Student: The target is a ribosomal L7Ae/L30e/S12e/Gadd45 family protein from Lactobacillaceae: MNNQKYLNLIGIAKRAGKVVTGEAIILNAIRKHHVALLIIASDTGQATTKKFIDKAGSYNVTYHHLITRQQLSDAIGAPRTMIGITDRGFAKKLTEIKNN

The starting nanobody, numbered sequentially like the target, is: DVQLVESGGGSVQAGGSLRLSCAASGKFSSINAVGWFRQAPGKEREGVAAGLRGGPLRYYADSVKGRFTVSLDNAENTVYLQMNSLKPEDTALYYCAAALTMTGRVFSPSNYNYWGQGTQVTVSS

This is the structural model for those sequences.
């Protein structure tokens, strides 16, 4: 997976304060329409993955499910299985990079 | 872009099995989800089975749960639908579909960017 540009932009978004982490925090942010893009690591447990994808679907939040936990954690600088991108500009650019 | 070509359709008697294949070409690595949809004459297109490309999570319509299995071969860029215990109600044109980005429910057809031409499945009683 040629994801280096994608992962670099996640790191930039984190440093810009546009990333929320933590399952409870992300779930609450989805319900409040504060998440523009949900990123779930591809090797996240099946029950957790379904819970968050179904919630994102219900709130019409875009999601990506392609990078591993290791890749996401390296980009964030801490162990993470999922993140919420709160900025629409970053979310749009991440989606453009992924689709290319 | 991604191109999808279905194969494996045909006629079988009730209780029989078929395996549909969907060969993908192009930038399949950008695909977030793959799905099988079907449309019977006079009915709306409905989701049958779907899978996320990066993990084991699969979704099935209640009417096919336990009978159909969707699988992905990322090395061959191929999506399969194994259909067992077929019923006349399964008769339809079956479409393979692929989504770059998912917004909304997994079985919403508007989430899918690429569609195959369809392959006919006919189940006689």
């Amino acid at each position: 997976m040629n994801n280096q540009k994608y992962l670099n932009l996640i790191g930039i978004a984190k440093r810009a304060g546009k990333v929320v982490t933590g399952e409870a925090i992300i779930l609450n942010a989805i319900r409040k329409h504060h998440v523009a893009l949900l990123i779930i690591a591809s090797d996240t447990g099946q029950a957790t993955t379904k819970k968050f994808i179904d919630k994102a679907g219900s709130y019409n939040v875009t999601y990506h499910h392609l990078i591993t936990r290791q890749q996401l954690s390296d980009a964030i600088g801490a162990p993470r299985t999922m993140i919420g991108i709160t900025d629409r500009g970053f979310a749009k650019k991440l989606t453009e990079i992924k689709n290319n | 872009d991604v191109q999808l070509v279905e194969s494996g359709g045909g006629s079988v008697q009730a209780g029989g099995s078929l395996r549909l294949s969907c060969a993908a070409s192009g930038k399949f690595s950008s695909i977030n989800a793959v799905g099988w949809f079907r449309q019977a004459p006079g009915k709306e297109r409905e989701g049958v089975a779907a899978g996320l490309r990066g993990g084991p999570l699969r979704y099935y319509a209640d009417s096919v749960k336990g009978r159909f299995t969707v699988s992905l071969d990322n090395a061959e860029n191929t999506v399969y639908l194994q259909m067992n215990s077929l019923k006349p109600e399964d008769t339809a044109l079956y479409y393979c579909a692929a989504a770059l980005t998912m917004t909304g429910r997994v079985f919403s057809p508007s989430n899918y960017n690429y569609w195959g031409q369809g392959t006919q499945v006919t189940v006689s009683s």

Tutor: All structures and effects on binding discussed here are computed predictions, not laboratory measurements.

Student: What does T101I/T103I do in the binder's CDR3?

Tutor: That variant ranks far lower than the starting design, our baseline. Both threonines rest against the target's T62, and T103 also hydrogen-bonds to it and meets N60. Isoleucine keeps the branched shape but lacks the hydroxyl, which may matter on this polar patch. The variant has no reliable predicted placement.

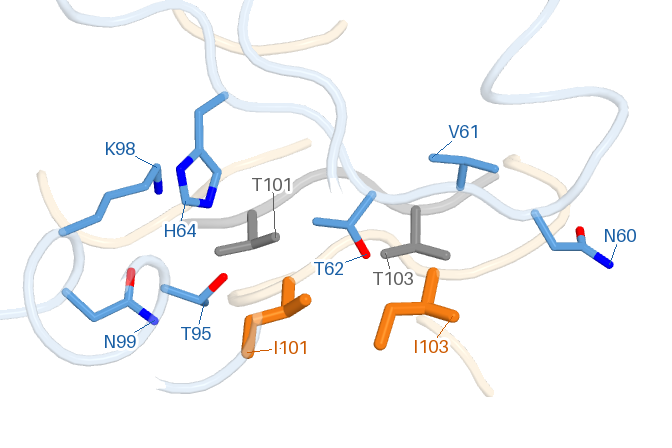
T101I/T103I near the target's N60, T62 and N99, with old side chains gray, new ones orange and target residues blue. Only one of the repeated predictions is pictured each time, with dashes for its possible hydrogen bonds; only those that persist from model to model count as bonds in the text.

Student: What about A33F in CDR1 with G54S/P56G in CDR2?

Tutor: It ranks higher and becomes the baseline. Where alanine made no steady contact, F33 reaches the target's I53 and Y63, plausibly good hydrophobic partners. S54 gains a backbone hydrogen bond to the target's H65, while G56 largely gives up proline's contact with Q46. The binder's T101 gains a hydrogen bond to target N99, though N32 loosens its hold. No single substitution can take the credit.

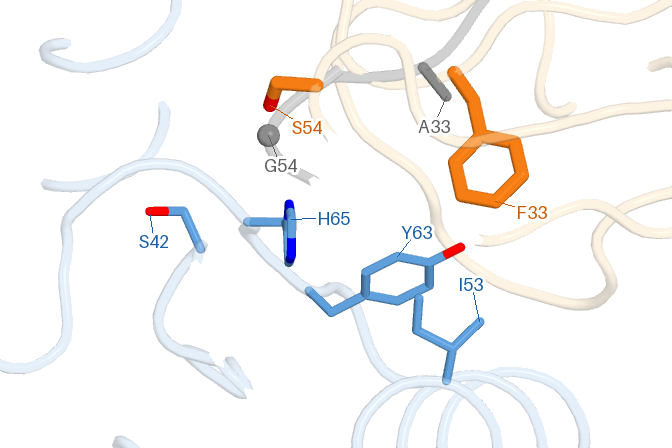
G54S and A33F beside the target's S42, I53, Y63 and H65.

Student: And Y59R/L100F/R105L?

Tutor: This ranks far lower, with no dependable pose. In the baseline, Y59 in CDR2 hydrogen-bonds to the target's D54, L100 in CDR3 holds the target's K98 and N99, and R105 is peripheral. Arginine could in principle pair with D54, but any such benefit fails to show in this combination.

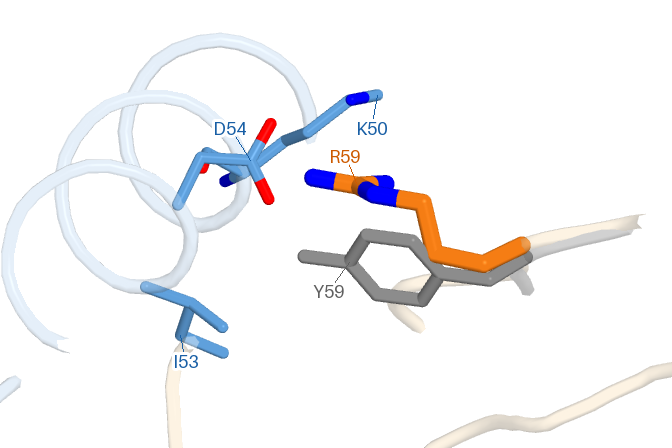
Y59R laid onto the baseline's pose, near the target's K50, I53 and D54.

Student: How does A99S/V106H fare in CDR3?

Tutor: Lower than the baseline. Neither residue at binder position 99 makes steady contact. V106 grazes the target's I53 and Y63, whereas histidine has no steady partner, and the binder's F33 loses its contact with Y63. Perhaps valine helps support that hydrophobic cluster.

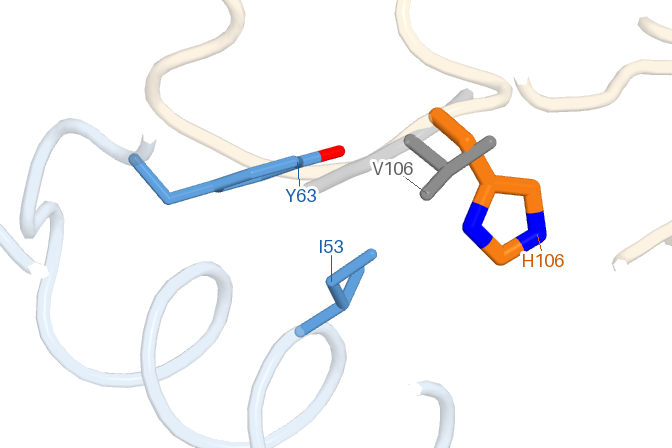
V106H with the target's I53 and Y63.

Student: Suppose we take N32E/G56P/T101G, one substitution in each CDR.

Tutor: The variant ranks far lower. N32 only skims the target, while E32 forms a salt bridge with its K98, bonds to the H65 backbone and touches H64. Proline at 56 stays marginal. Glycine at 101 loses the hydrogen bond to the target's N99 and may loosen CDR3, so new contacts in one loop need not mean a better design.

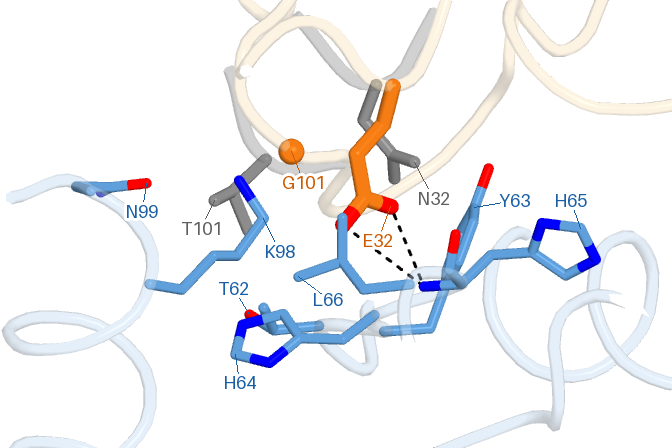
N32E/T101G among the target's H64, H65, K98 and N99.

Student: What happens with T103S/G104S?

Tutor: It ranks far lower, and its position on the target is uncertain. Serine keeps a hydroxyl but lacks the methyl group that may help T103 fit against the target's N60 and T62. G104 lies close to the target's V61, where a side chain might crowd the loop or alter its turn.

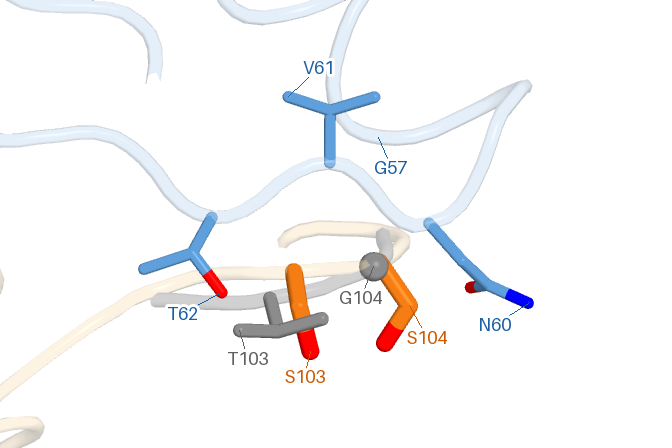
T103S/G104S by the target's G57, N60, V61 and T62.

Student: And two phenylalanines, L57F/M102F?

Tutor: Far lower in rank, without a trustworthy pose. L57 in CDR2 lies against the target's helix at T49 and K50. M102 in CDR3 leans on the target's Y63 and pairs with it backbone to backbone. Rigid rings may fit one or both sites less well than these more adaptable chains.

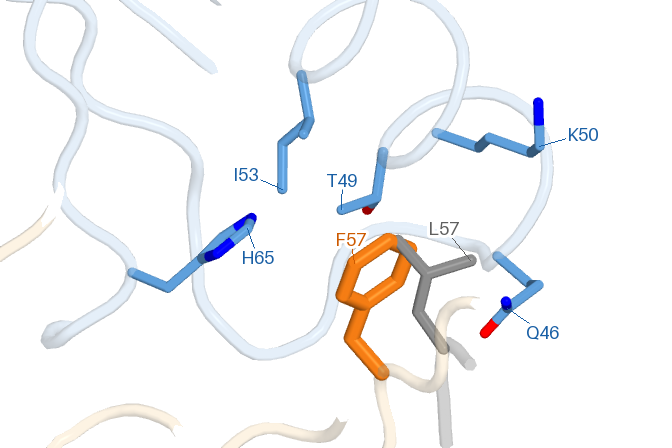
L57F near the target's Q46, T49, K50 and I53.

Student: Where does F33I/T101Q/G104T land?

Tutor: It ranks far lower, and the prediction cannot settle on a placement. The binder gives up the ring facing the target's I53 and Y63, lengthens the residue that bonds to N99, and puts a branched side chain in place of G104. Any of these could be responsible.

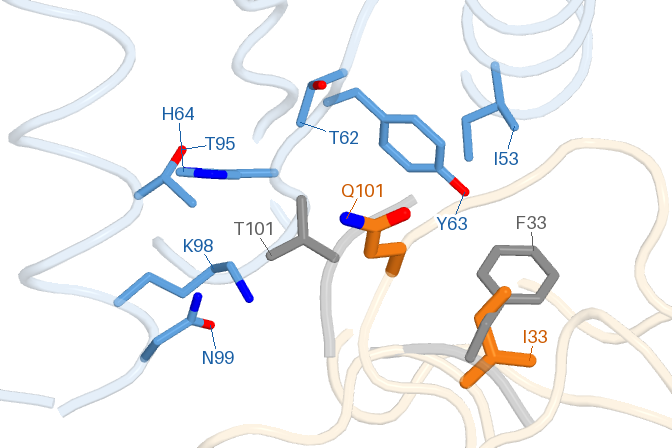
T101Q and F33I with the target's I53, Y63 and N99.

Student: What of L52E/S54N/L100F?

Tutor: That combination ranks far lower, with no credible pose. L52 in CDR2 nestles against the target's I53 and H65, where burying a charge would probably be costly. But S54, whose backbone bonds to H65, and L100, which holds the target's K98 and N99, also change, so the cause stays open.

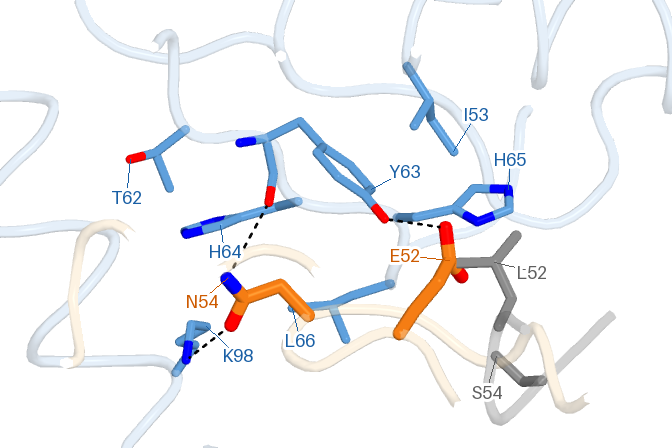
L52E/S54N near the target's I53, H65 and L66.

Student: How about G56R/L57N in CDR2?

Tutor: The variant ranks far lower and cannot be placed with confidence. G56 only brushes the target's Q46, and arginine would add bulk and positive charge near K50. Asparagine removes the nonpolar surface that L57 lays against the target's T49 and K50.

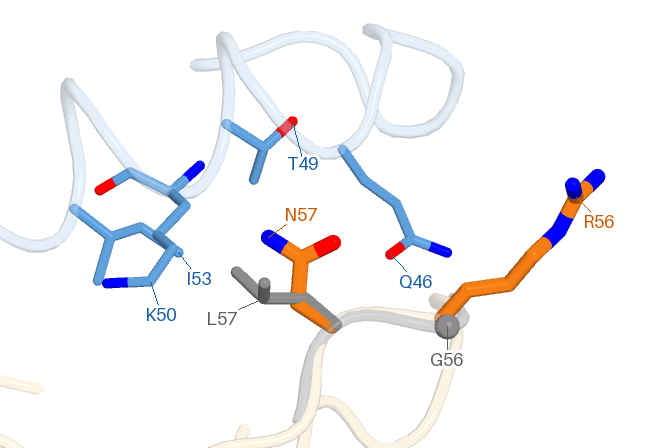
L57N and G56R laid onto the baseline's pose, by the target's Q46, T49 and K50.

Student: What does N32D/A99S give?

Tutor: It ranks higher and is the new baseline. D32 turns asparagine's glancing contacts into a salt bridge with the target's K98 and a hydrogen bond to the backbone of H65, which it also rests against. S99 still has no steady target contact and appeared earlier in a lower-ranked variant, so aspartate is the likelier contributor, though it is not tested alone.

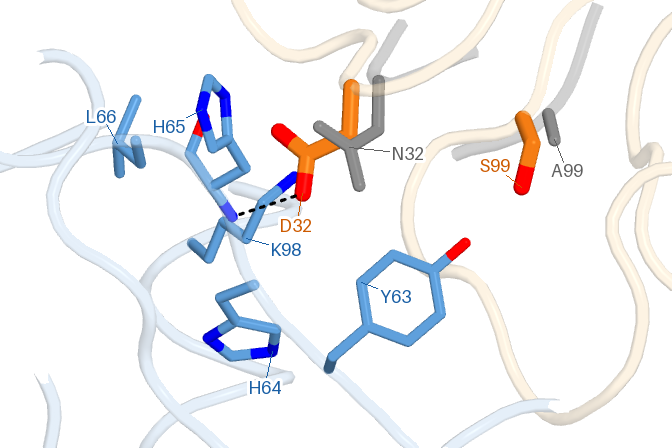
N32D/A99S with the target's H64, H65 and K98.

Student: And two tyrosines, D32Y/T101Y?

Tutor: They rank far lower. Y32 lies against the target's H64, L66 and K98, but forfeits the salt bridge and the bond to H65. Y101 hardly reaches the target's T95 and N99, both of which threonine engages. The binder's R105 gains contacts with target S58, apparently too little to replace those polar links.

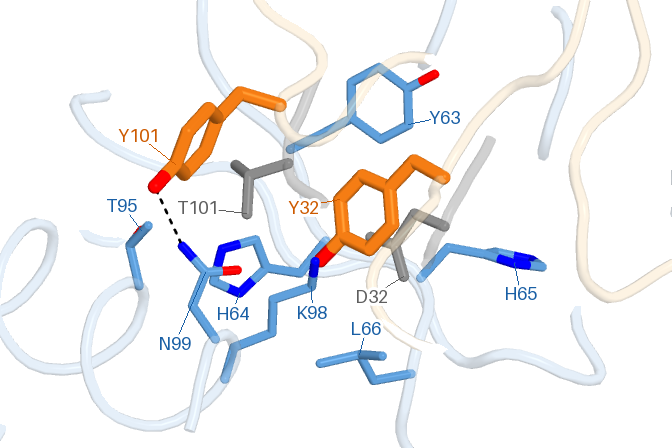
D32Y/T101Y around the target's H65, L66, T95, K98 and N99.

Student: What about S54Q/R105Y?

Tutor: This variant ranks far higher and takes over as the baseline. In place of serine's backbone bond to the target's H65, the longer Q54 reaches S42 and hydrogen-bonds to the L66 backbone. Y105 touches the target's G57 less than arginine did. Elsewhere, the binder's Y59 meets target I53, and G104 pairs its backbone with target V61. Glutamine's reach and a reseated CDR3 may both contribute.

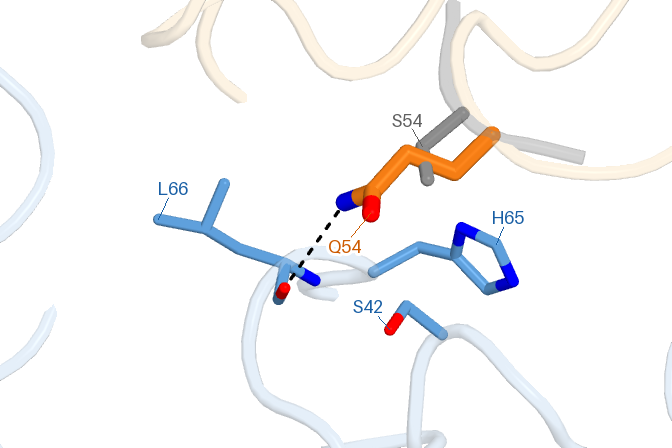
S54Q with the target's S42, H65 and L66.

Student: How does D32E/F33A/Q54I compare?

Tutor: It ranks far lower, with no convincing pose. Glutamate keeps the charge facing the target's K98 but changes its reach, alanine removes the ring against Y63, and isoleucine's side chain cannot hydrogen-bond to the L66 backbone. Their effects cannot be separated.

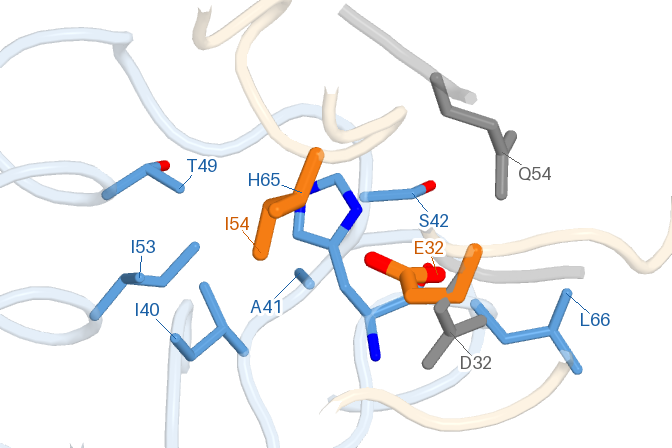
Q54I and D32E laid onto the baseline's pose, near the target's S42, H65 and L66.

Student: And L52F/L100I, which both stay hydrophobic?

Tutor: The pair ranks lower. I100 preserves leucine's contacts with the target's K98 and N99, and F52 adds Y63 to its existing partners I53 and H65. However, the binder's D32 loses its hold on H65, and S30 its backbone bond to K98. The larger ring may nudge CDR1 aside, outweighing new CDR2 backbone bonds.

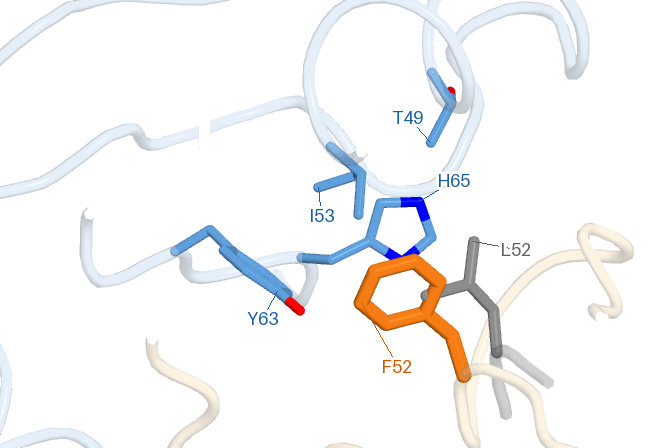
L52F among the target's T49, I53, Y63 and H65.

Student: What comes of K27Q/F33Y in CDR1?

Tutor: A far lower ranking. Position 27 stays at the fringe, near the target's N100. Y33 keeps the contact with target Y63 and adds a hydrogen bond, but the binder's Y59 loses target I53 and G104 loses its pairing with V61. Accommodating the hydroxyl may shift the interface.

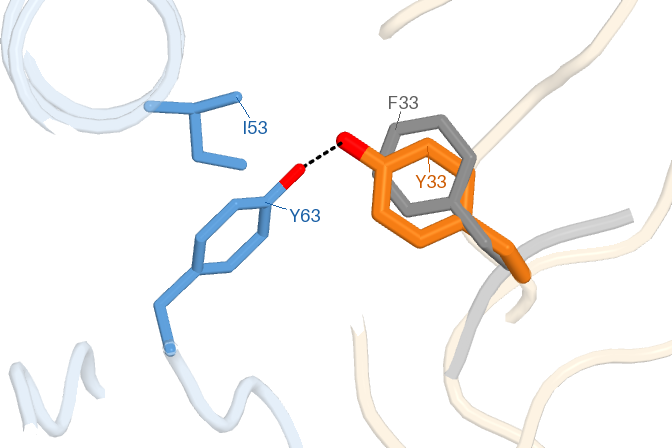
F33Y beside the target's I53 and Y63.

Student: And F33R/T101S?

Tutor: That ranks far lower too. R33 hydrogen-bonds to the target's Y63 but loses the ring's close fit. S101 gives up threonine's contacts with the target's H64, T95 and N99. The binder's D32 also lets go of H65, and L52 of I53, suggesting that the disturbance spreads.

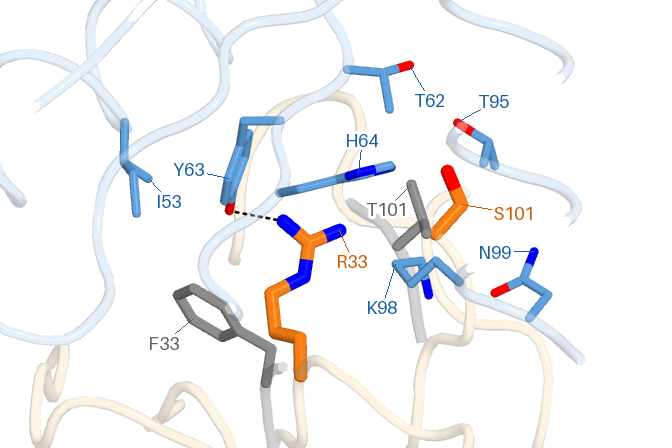
T101S and F33R with the target's Y63, H64, T95 and N99.

Student: What does S30Q/L52M do?

Tutor: It ranks far lower. In CDR1, Q30 trades serine's backbone bond to the target's K98 for bonds to the N99 and N100 backbone. M52 keeps the target's H65 but exchanges I53 for T49. The binder's D32 loses both its salt bridge and its H65 contacts, which may explain the drop.

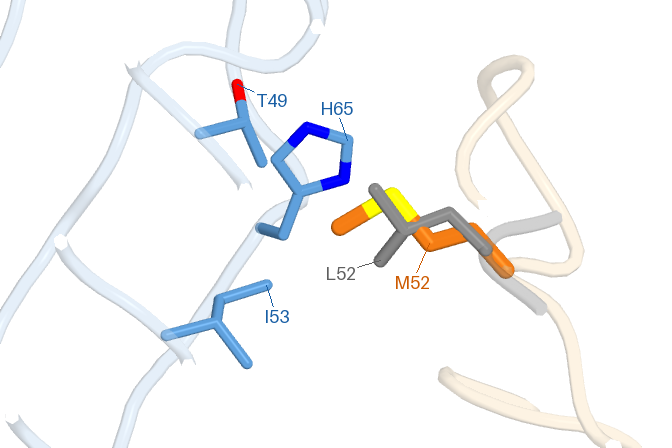
L52M near the target's T49, I53 and H65.

Student: Which design is best overall?

Tutor: The one carrying N32D/A33F/G54Q/P56G/A99S/R105Y, which ranks far higher than the start and has a confidently predicted interface.

Its sequence is: DVQLVESGGGSVQAGGSLRLSCAASGKFSSIDFVGWFRQAPGKEREGVAAGLRQGGLRYYADSVKGRFTVSLDNAENTVYLQMNSLKPEDTALYYCAASLTMTGYVFSPSNYNYWGQGTQVTVSS

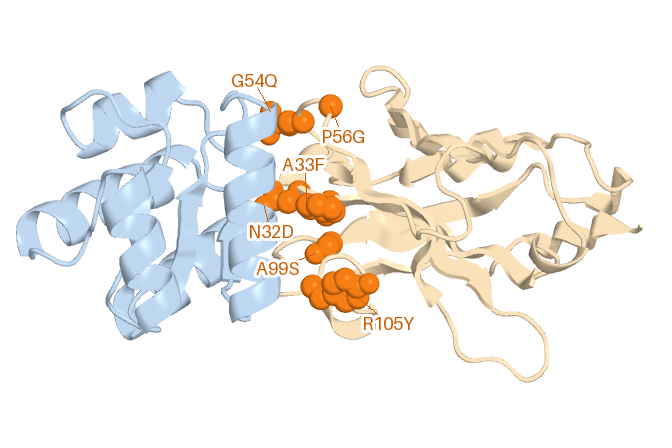
The final complex, with the target pale blue, the binder pale orange and side chains that differ from the start as orange spheres.

Student: So what does this target want from a binder?

Tutor: The predictions favor backbone pairing along the target's V61 to Y63, supplied by the binder's M102 and G104, with small threonines at 101 and 103 bonding to the target's N99 and T62. They favor a short acidic residue at 32, linking the target's K98 and H65, while the backbones of S30 and L100 also hold K98.

Around the target's I53, Y63 and H65, they favor phenylalanine at binder position 33 and leucine at 52. The binder's L57 covers the helix at Q46, T49 and K50, Y59 bonds to the target's D54, and Q54 provides the polar reach to the L66 backbone.

They weigh against replacing either threonine, adding a side chain at 104, putting polar groups at 33 or 57, and changes that pull D32 away from its partners. Since substitutions always come in groups, each preference is an inference, but an added contact repeatedly fails to pay when established ones are lost.